# An antibody Fv against a MoaD/ThiS family protein

The target was a MoaD/ThiS family protein from a Gammaproteobacteria bacterium.

Target sequence: MARVFIPDHLASVTDNVREVEVMASTFRELVQKLDERFPGAAEAIMGKVAVAIDGDIIHDPFLDPLEADSEVHFLHRIEGG

Starting heavy and light chains, each numbered sequentially: VH: EVQLVQSGAEVKKPGASVKVSCKASGYNFDFHFMYWVRQAPGQGLEWIGEIFPEYSDTNFNEKFKSRATLTVDTSTSTAYLELSSLRSEDTAVYYCARLPGGPYWGQGTLVTVSS VL: DIQMTQSPSSLSASVGDRVTITCKASQNVDDYLAWFQQKPGKAPKGLIRSASTLLSGVPSRFSGSGSGTDFTLTISSLQPEDFATYYCQQNYDGRVTFGQGTKVEIK

Folding the sequences together gives this model.
Amino acid sequence: MARVFIPDHLASVTDNVREVEVMASTFRELVQKLDERFPGAAEAIMGKVAVAIDGDIIHDPFLDPLEADSEVHFLHRIEGG
Amino acid sequence: EVQLVQSGAEVKKPGASVKVSCKASGYNFDFHFMYWVRQAPGQGLEWIGEIFPEYSDTNFNEKFKSRATLTVDTSTSTAYLELSSLRSEDTAVYYCARLPGGPYWGQGTLVTVSS
Amino acid sequence: DIQMTQSPSSLSASVGDRVTITCKASQNVDDYLAWFQQKPGKAPKGLIRSASTLLSGVPSRFSGSGSGTDFTLTISSLQPEDFATYYCQQNYDGRVTFGQGTKVEIK
Repeated sequence: MARVFIPDHLASVTDNVREVEVMASTFRELVQKLDERFPGAAEAIMGKVAVAIDGDIIHDPFLDPLEADSEVHFLHRIEGG
Repeated sequence: EVQLVQSGAEVKKPGASVKVSCKASGYNFDFHFMYWVRQAPGQGLEWIGEIFPEYSDTNFNEKFKSRATLTVDTSTSTAYLELSSLRSEDTAVYYCARLPGGPYWGQGTLVTVSS
Repeated sequence: DIQMTQSPSSLSASVGDRVTITCKASQNVDDYLAWFQQKPGKAPKGLIRSASTLLSGVPSRFSGSGSGTDFTLTISSLQPEDFATYYCQQNYDGRVTFGQGTKVEIK
């Protein structure tokens, strides 16, 4: 089960759930399952946040692989400049 | 208000193709999964596949994978299902749906395949 | 694929009856289970998501329960507008499947 940590700026979408476990092998699958559980999650996440997967920051992930016990953190995107 | 408006009924001969459209409004089309489901006369619901419009990423029921194509036009917020090599058993009402966050369903498109 | 089996395939009931429909998954789907209502000539309408969460605008006489493989939709006091076909649907593995449907008819 991947462990997903929900930051303050996404908490309204998850009804203040801050940590959830999801069975997923890719980020795409994780997002789809989050969206099923928390309607609007895919819209809130995709193209709008950076993601840390097991400590590696990935800008605009989609098909990135997950391990069975991966930790996923959603981060604010940092605008250039 | 979320709306999914589908193209009109189609009559096709065996071996032909059909392309059904689904125009979405009232939400951010690019970032919600769009599902395609069909229902043969007197039968239950059958999933065909889904698409995530922003990446045009698709996932299919294996039964349809060789004959179905899912596409989107994000500039018009329209999803398309194309089903090729039609057979009489493909006669059904075809639905588009946004399932999480609703669900919201299109009104359905009857496709009749007859010789 | 995950098979969804509904019971019964049809039932007859009177207004005011308590109606129970079951849905069994061939393998664990956690709570990724939805219930839909469909009337002839109409698109399906959502009732329940996440096994037990009642959707907005759905009357409180509808409830869902279960997790894993065994799920139940209950209508506590059947109303005339509730005569329809009901489907369960899972989306646990990204490969959607529906139950075969349960037709609820007037006795």

All structures and binding effects described here were predicted by computer, and none was measured.

## The loops near target K33 and E43

Round 1 made the edit light D93N in CDR-L3, which was computed to be favorable. The aspartate had no lasting contact with the target, and the asparagine only grazed E29 and K33 on a target helix. So little contact hardly explains the gain, although removing a negative charge near target E29 may have helped. This design became the parent, the base for further edits.

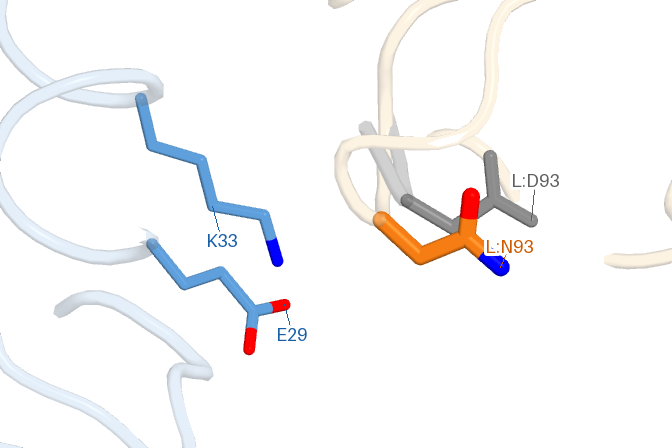
Light D93N is shown near target E29 and K33, with the old side chain in gray, the new one in orange and target residues in blue. These views use one predicted model apiece and draw its polar contacts as dashes; the text follows the consensus of the predictions, so the two can differ.

With heavy F31Y in CDR-H1, the round 2 design was expected to be a stronger binder. Tyrosine preserved the phenylalanine's packing against target E43, M46 and G47, where a helix gives way to a loop, and added a hydrogen bond between its own backbone and that of E43. Since this bond did not involve the new hydroxyl, the benefit may have come from a small change in how the loop sat. The edit was kept.

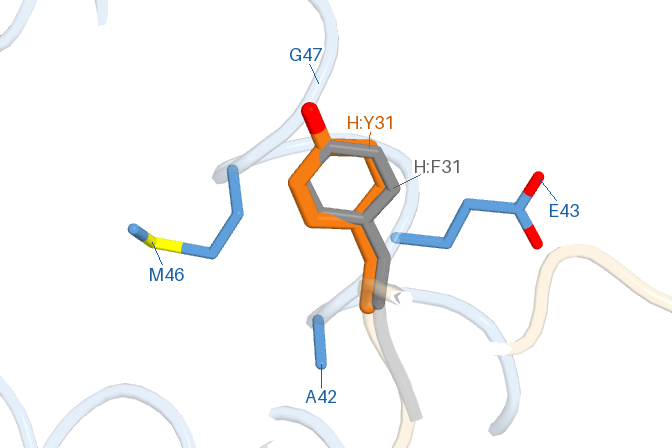
Heavy F31Y is shown with target A42, E43, M46 and G47.

## CDR-H2, CDR-H3 and the light-chain loops

Heavy D57S, in round 3, was computed to be strongly unfavorable. In the parent, this CDR-H2 aspartate had lain against target R28 and F62, forming a salt bridge and a backbone hydrogen bond with R28. The variant could not be placed on the target with confidence. Serine cannot supply the charge, so this parent probably depended on the salt bridge. The edit was not adopted.

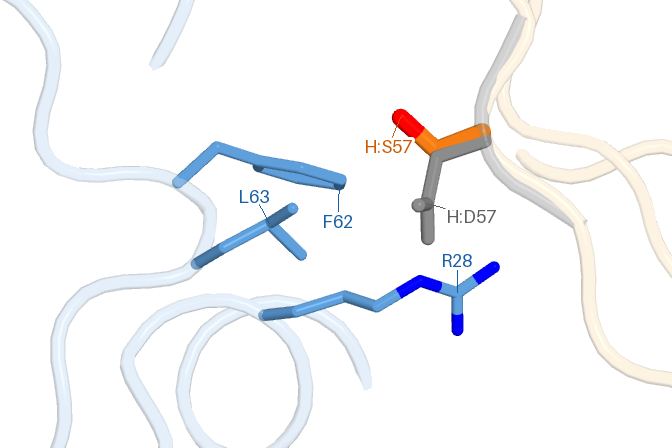
Heavy D57S is laid onto the parent's pose, beside target R28, F62 and L63.

Round 4 combined heavy D57S with light D31L and light Y92G, and the result was expected to be a stronger binder. The Fv shifted on the target. Heavy S57 rested on target F62 without engaging R28, while heavy E50 gained packing against R28. Light D31 had only brushed target R37, and the leucine had no stable partner. Light G92 gave up the tyrosine's packing on target K33 but retained the backbone hydrogen bond to it.

The shift also brought heavy Y31 against target K48 and heavy F33 against M46. Heavy Y31 left target E43 and M46, and heavy N28 left E43. Neither light-chain edit was tested alone, but together they made a previously costly serine acceptable, perhaps by allowing the new pose. All three edits were carried forward.

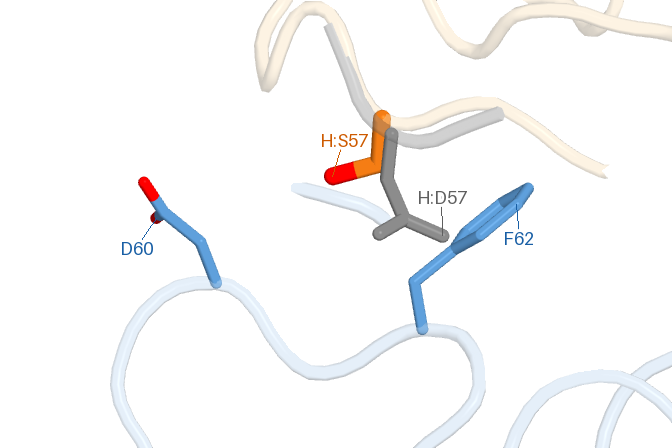
Heavy D57S is shown with target D60 and F62, the old binder laid onto the new pose.

In round 5, heavy P100L in CDR-H3 gave a design expected to be a much weaker binder. Proline had made only a glancing contact with target D35, and leucine made none that persisted. The pose moved, returning heavy Y31 to target E43. Heavy F52 lost target F62, heavy Y55 lost P61, and light R49 lost its salt bridge with E36. Proline restricts the backbone, so its value probably lay in shaping this short loop. It was retained.

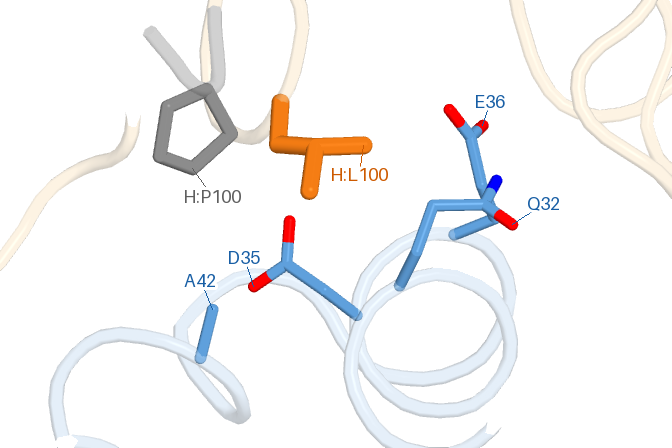
Heavy P100L is shown with target Q32, D35, E36 and A42.

Light G92D was computed to be highly unfavorable in round 6, and no reliable pose emerged. Glycine had reached target K33 through its backbone. Although an aspartate might seem a natural partner for lysine, it may have crowded the shifted interface or disturbed that backbone contact. Tyrosine had fitted here in the earlier pose, so the position did not always require glycine. The parent was unchanged.

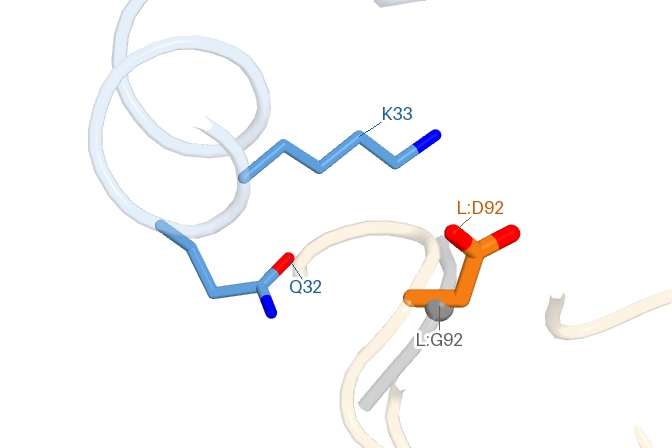
Light G92D is laid onto the parent's pose, next to target Q32 and K33.

Round 7 tried heavy Y31L, heavy T58E and light Y32N, a set computed to be very unfavorable. Heavy Y31 had covered target G47 and K48, light Y32 had covered K33 and E36, and heavy T58 had just reached F62 and L63. The variant had no dependable pose and was dropped. Losing both aromatic rings was a plausible cause, as was placing a charge near a hydrophobic patch, but their effects could not be separated.

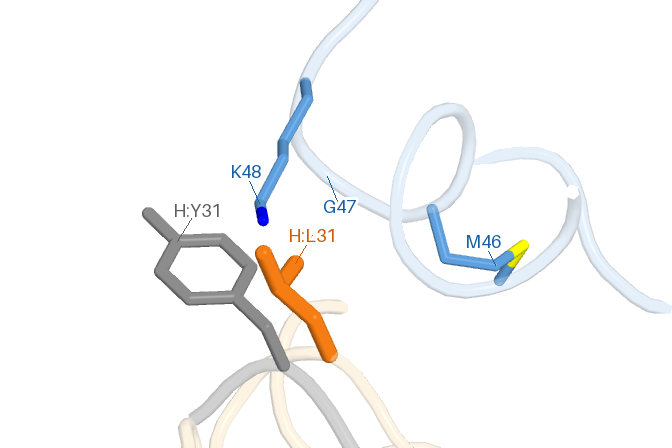
Heavy Y31L is laid onto the parent's pose, with target M46, G47 and K48.

A much weaker binder was also expected from round 8, which joined heavy Y31R, heavy P100D and light G92N. Again the complex could not be modelled confidently. Judged from the parent, the edits put a positive charge by target K48, a negative charge by target D35, and a side chain on the glycine that bonded to target K33. Any of these could have contributed, and none was kept.

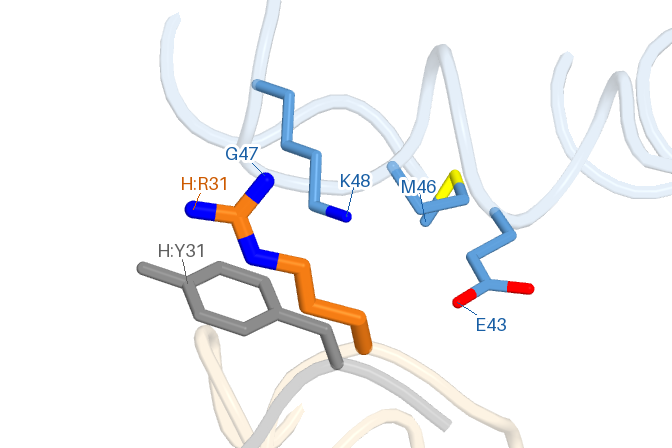
Heavy Y31R is laid onto the parent's pose, with target E43, M46, G47 and K48.

## The helix face at target E36 and the flanking loops

Round 9 introduced light N91H in CDR-L3, and the design was expected to be a stronger binder. Asparagine had packed against target Q32 and made a backbone hydrogen bond to it. Histidine kept the packing and hydrogen-bonded to target E36 instead, a good match between a ring nitrogen donor and a carboxylate. Light S50 also gained packing and a backbone hydrogen bond with E36, while light R49 lost its salt bridge there. The new arrangement around the glutamate apparently outweighed that loss, and this design became the parent.

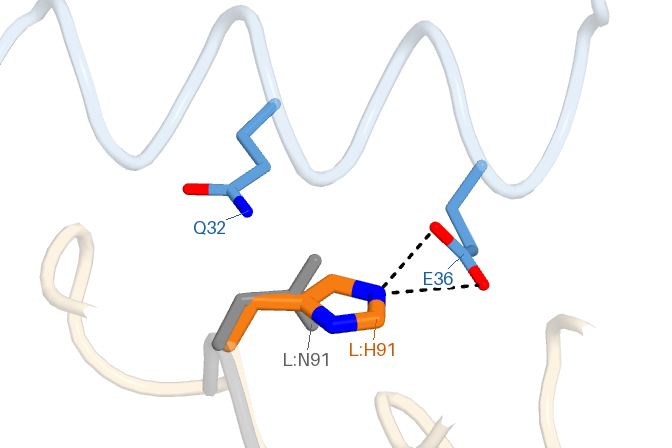
Light N91H is shown with target Q32 and E36.

Light S50A, the CDR-L2 edit of round 10, was computed to be strongly unfavorable. Serine had packed on target E36 and hydrogen-bonded to it through both side chain and backbone, whereas alanine held no contact. The Fv moved, with heavy N28 and Y31 returning to target E43. Heavy Y31 left target G47, heavy F33 left M46, and heavy Y35 lost its hydrogen bond to R28. One small hydroxyl thus seemed to help position both chains, and the serine stayed.

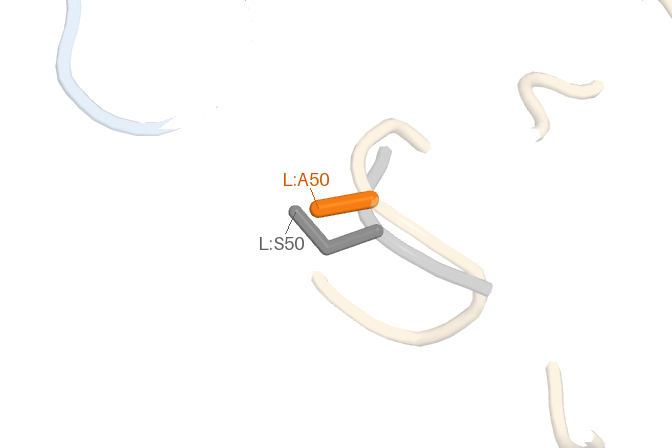
Light S50A is shown with the old binder laid onto the new pose, where no target residue is close enough to be drawn.

Round 11 brought together heavy S57D, heavy T58D and light Y32D, and was expected to yield a far weaker binder. Heavy D57 still touched target F62 and restored the salt bridge with R28. Heavy D58 skimmed R28, where threonine had skimmed F62 and L63. Light D32 stayed against target K33 and formed salt bridges with K33 and R37, but lacked the tyrosine's packing on E36.

The pose shifted as well, drawing heavy N28 and Y31 toward target E43. Heavy Y31 lost target G47, and heavy F33 lost M46 and F62. The new charge pairs apparently could not make up for the lost packing, and the set was discarded.

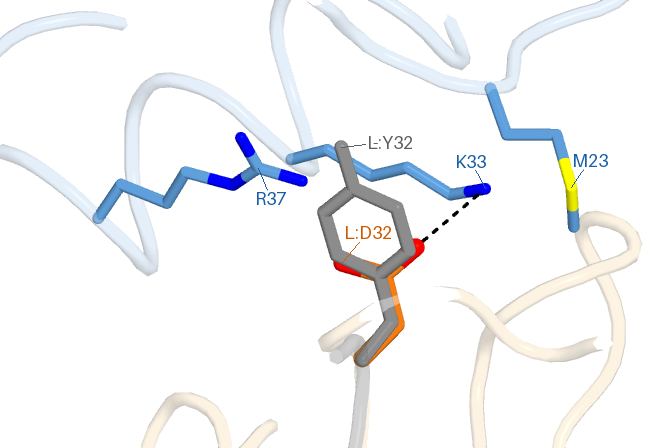
Light Y32D is shown with target M23, K33 and R37, the old binder laid onto the new pose.

In round 12, light R49Y, G92W and N93Y were together computed to be highly unfavorable. Light R49, a framework residue, had hydrogen-bonded to the backbone of target E36, light G92 had bonded to K33, and light N93 had lain at the fringe of E29. No trustworthy pose was found. The rings may have been too bulky for this helix face, though losing the arginine could also have been responsible. The parent stood.

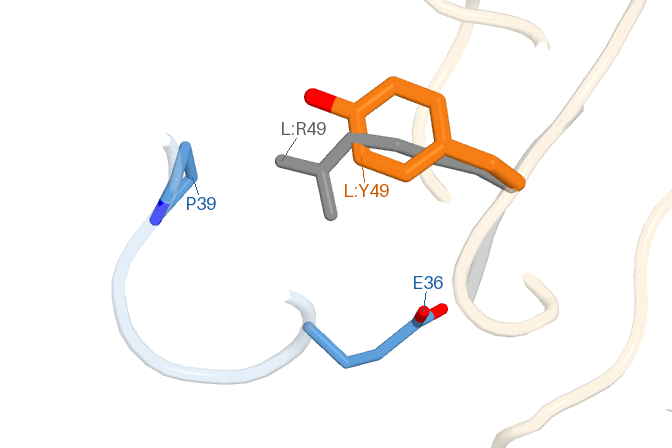
Light R49Y is laid onto the parent's pose, near target E36 and P39.

Heavy Y31R, H32T and Y55D made up round 13, whose design was expected to be a much weaker binder. Heavy R31 traded the tyrosine's packing on target G47 and K48 for packing on E43 and a hydrogen bond to the M46 backbone, with its charge close to the like charge of K48. Heavy T32 lost the histidine's contact with E43. Heavy Y55 had spanned target M46, G47, D60 and P61 and bonded to the G47 backbone, but aspartate merely grazed F62.

In the altered pose, heavy N28 gained target E43, heavy F33 left M46 and gained Q32, and heavy Y35 lost its bond to R28. Lost aromatic cover and charge repulsion were both plausible causes. None of the edits was carried forward.

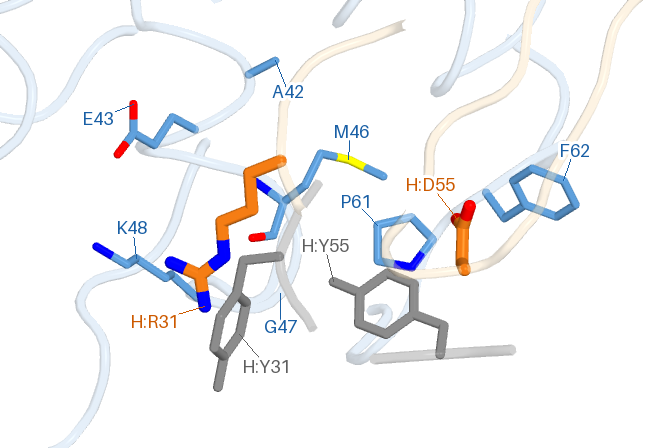
Heavy Y31R and Y55D are shown with target A42, E43, M46, G47, K48, P61 and F62.

## Individual side chains near target E36 and R28

Round 14 tested light H91Y, which was computed to be unfavorable. Like histidine, tyrosine packed on target Q32 and hydrogen-bonded to E36, and it also packed on E36. However, light S50 lost its packing and backbone bond to E36 while light R49 regained the salt bridge, reversing the exchange seen in round 9. Of the residues tried, only histidine combined its own bond to E36 with these serine contacts, perhaps because of its intermediate size. It remained in place.

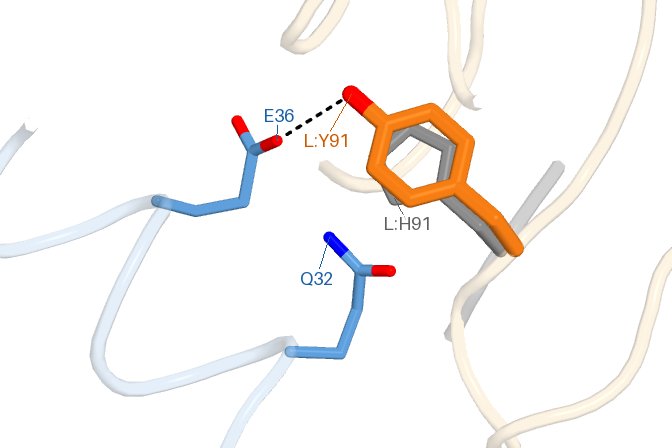
Light H91Y is shown with target Q32 and E36.

The light R49K design of round 15 was expected to be a far weaker binder. Lysine kept the positive charge but had no sustained contact, so the hydrogen bond to the backbone of target E36 disappeared. Light S50 also stopped packing on E36. The reach and hydrogen-bonding geometry of arginine seemed to matter beyond its charge, and it was kept.

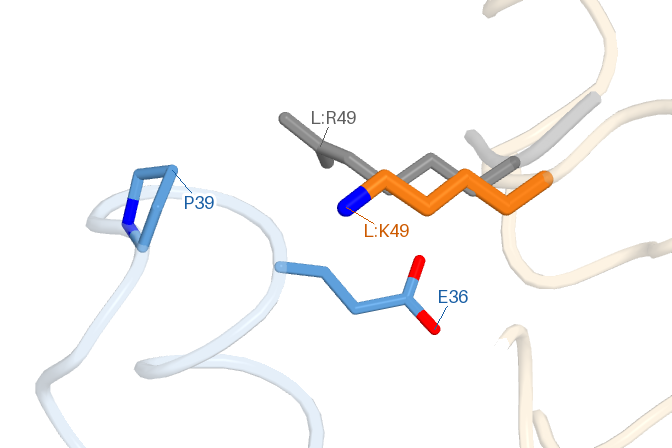
Light R49K is shown with target E36 and P39.

Light Y32H in CDR-L1 was computed to be severely unfavorable in round 16, leaving no credible pose. Tyrosine had lain across target K33 and E36, whose side chains offer methylene groups for a broad ring to rest on. The smaller, more polar histidine may have covered them poorly. This fitted the results for asparagine and aspartate here, although those came with other edits. The tyrosine stayed.

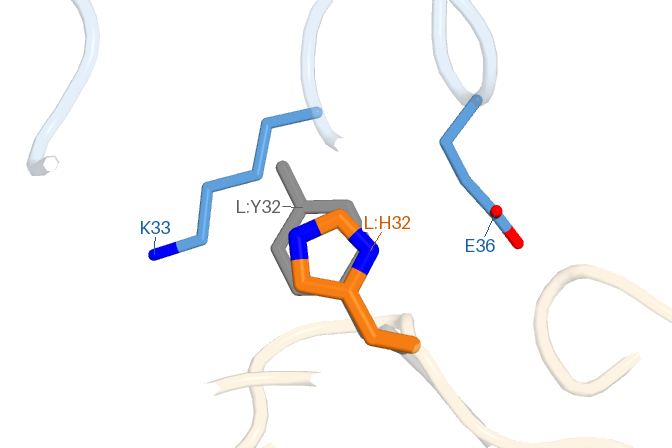
Light Y32H is laid onto the parent's pose, beside target K33 and E36.

Round 17 changed CDR-H2 with heavy N59Y, and a weaker binder was expected. Asparagine had packed on target F62 and L63, while tyrosine kept L63 and exchanged F62 for R28. Heavy Y35 switched its hydrogen bond from target R28 to Q32, heavy E50 lost F62, and heavy Y55 lost P61. The larger ring probably unsettled its neighbors, at a cost not repaid by new packing of heavy Y31 on target E43 and heavy F33 on Q32. The edit was rejected.

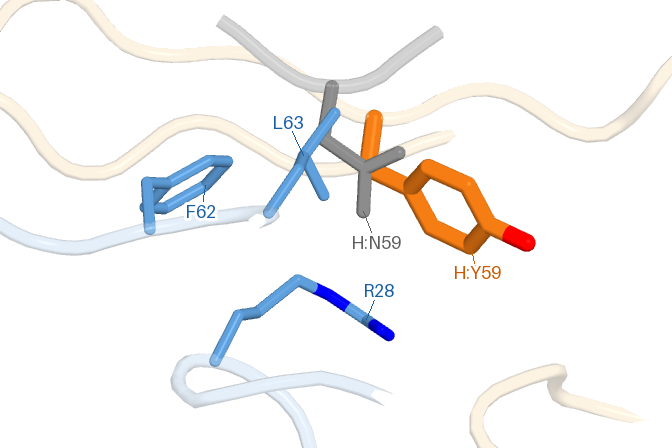
Heavy N59Y is shown with target R28, F62 and L63.

## The resulting design

The best design was that of round 9, carrying heavy F31Y and D57S with light D31L, N91H, Y92G and D93N. It was expected to be a much stronger binder than the starting Fv, and its interface was predicted with confidence.

Final sequences: VH: EVQLVQSGAEVKKPGASVKVSCKASGYNFDYHFMYWVRQAPGQGLEWIGEIFPEYSSTNFNEKFKSRATLTVDTSTSTAYLELSSLRSEDTAVYYCARLPGGPYWGQGTLVTVSS VL: DIQMTQSPSSLSASVGDRVTITCKASQNVDLYLAWFQQKPGKAPKGLIRSASTLLSGVPSRFSGSGSGTDFTLTISSLQPEDFATYYCQQHGNGRVTFGQGTKVEIK

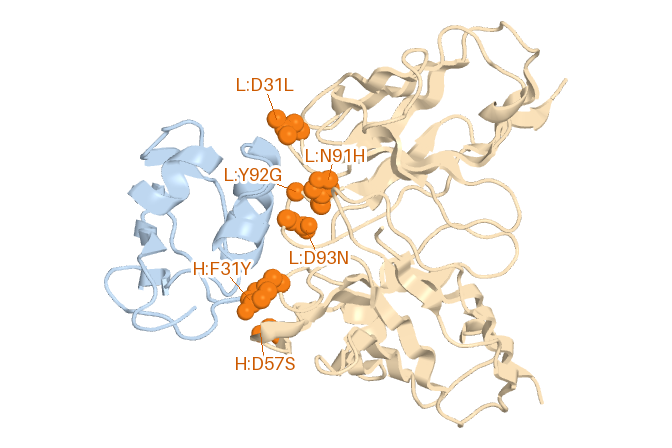
The final complex is shown with the target in pale blue, the binder in pale orange and side chains that differ from the start as orange spheres.

## What this target wants from a binder

On the light chain, the predictions favored precisely placed hydrogen-bond donors around target E36: histidine at 91, serine at 50 and arginine at 49. They also favored a broad ring at light 32, lying over target K33 and E36, and a backbone bond from light 92 to K33. Single edits supported each of these positions. Light L31 packed on E36 in the final model, but its contribution was never isolated.

On the heavy chain, the modelled interface relied on aromatic cover of the target's loops. Heavy Y31 lay on G47 and K48, F33 and F52 on M46 and F62, and Y55 across M46, G47, D60 and P61. Heavy E50 supplied a salt bridge to target R28 and heavy Y35 a hydrogen bond, with compact S57 and N59 resting on F62. Heavy F33, Y35, E50 and F52 were never edited, so their roles rested on contacts alone.

The predictions argued against replacing heavy P100 with leucine, adding aspartate at light 92, enlarging light 91 or heavy 59 to tyrosine, and trading aromatic packing for charge pairs. They also favored judging each edit within its pose, since serine at heavy 57 was computed to be costly alone yet belonged to the best design.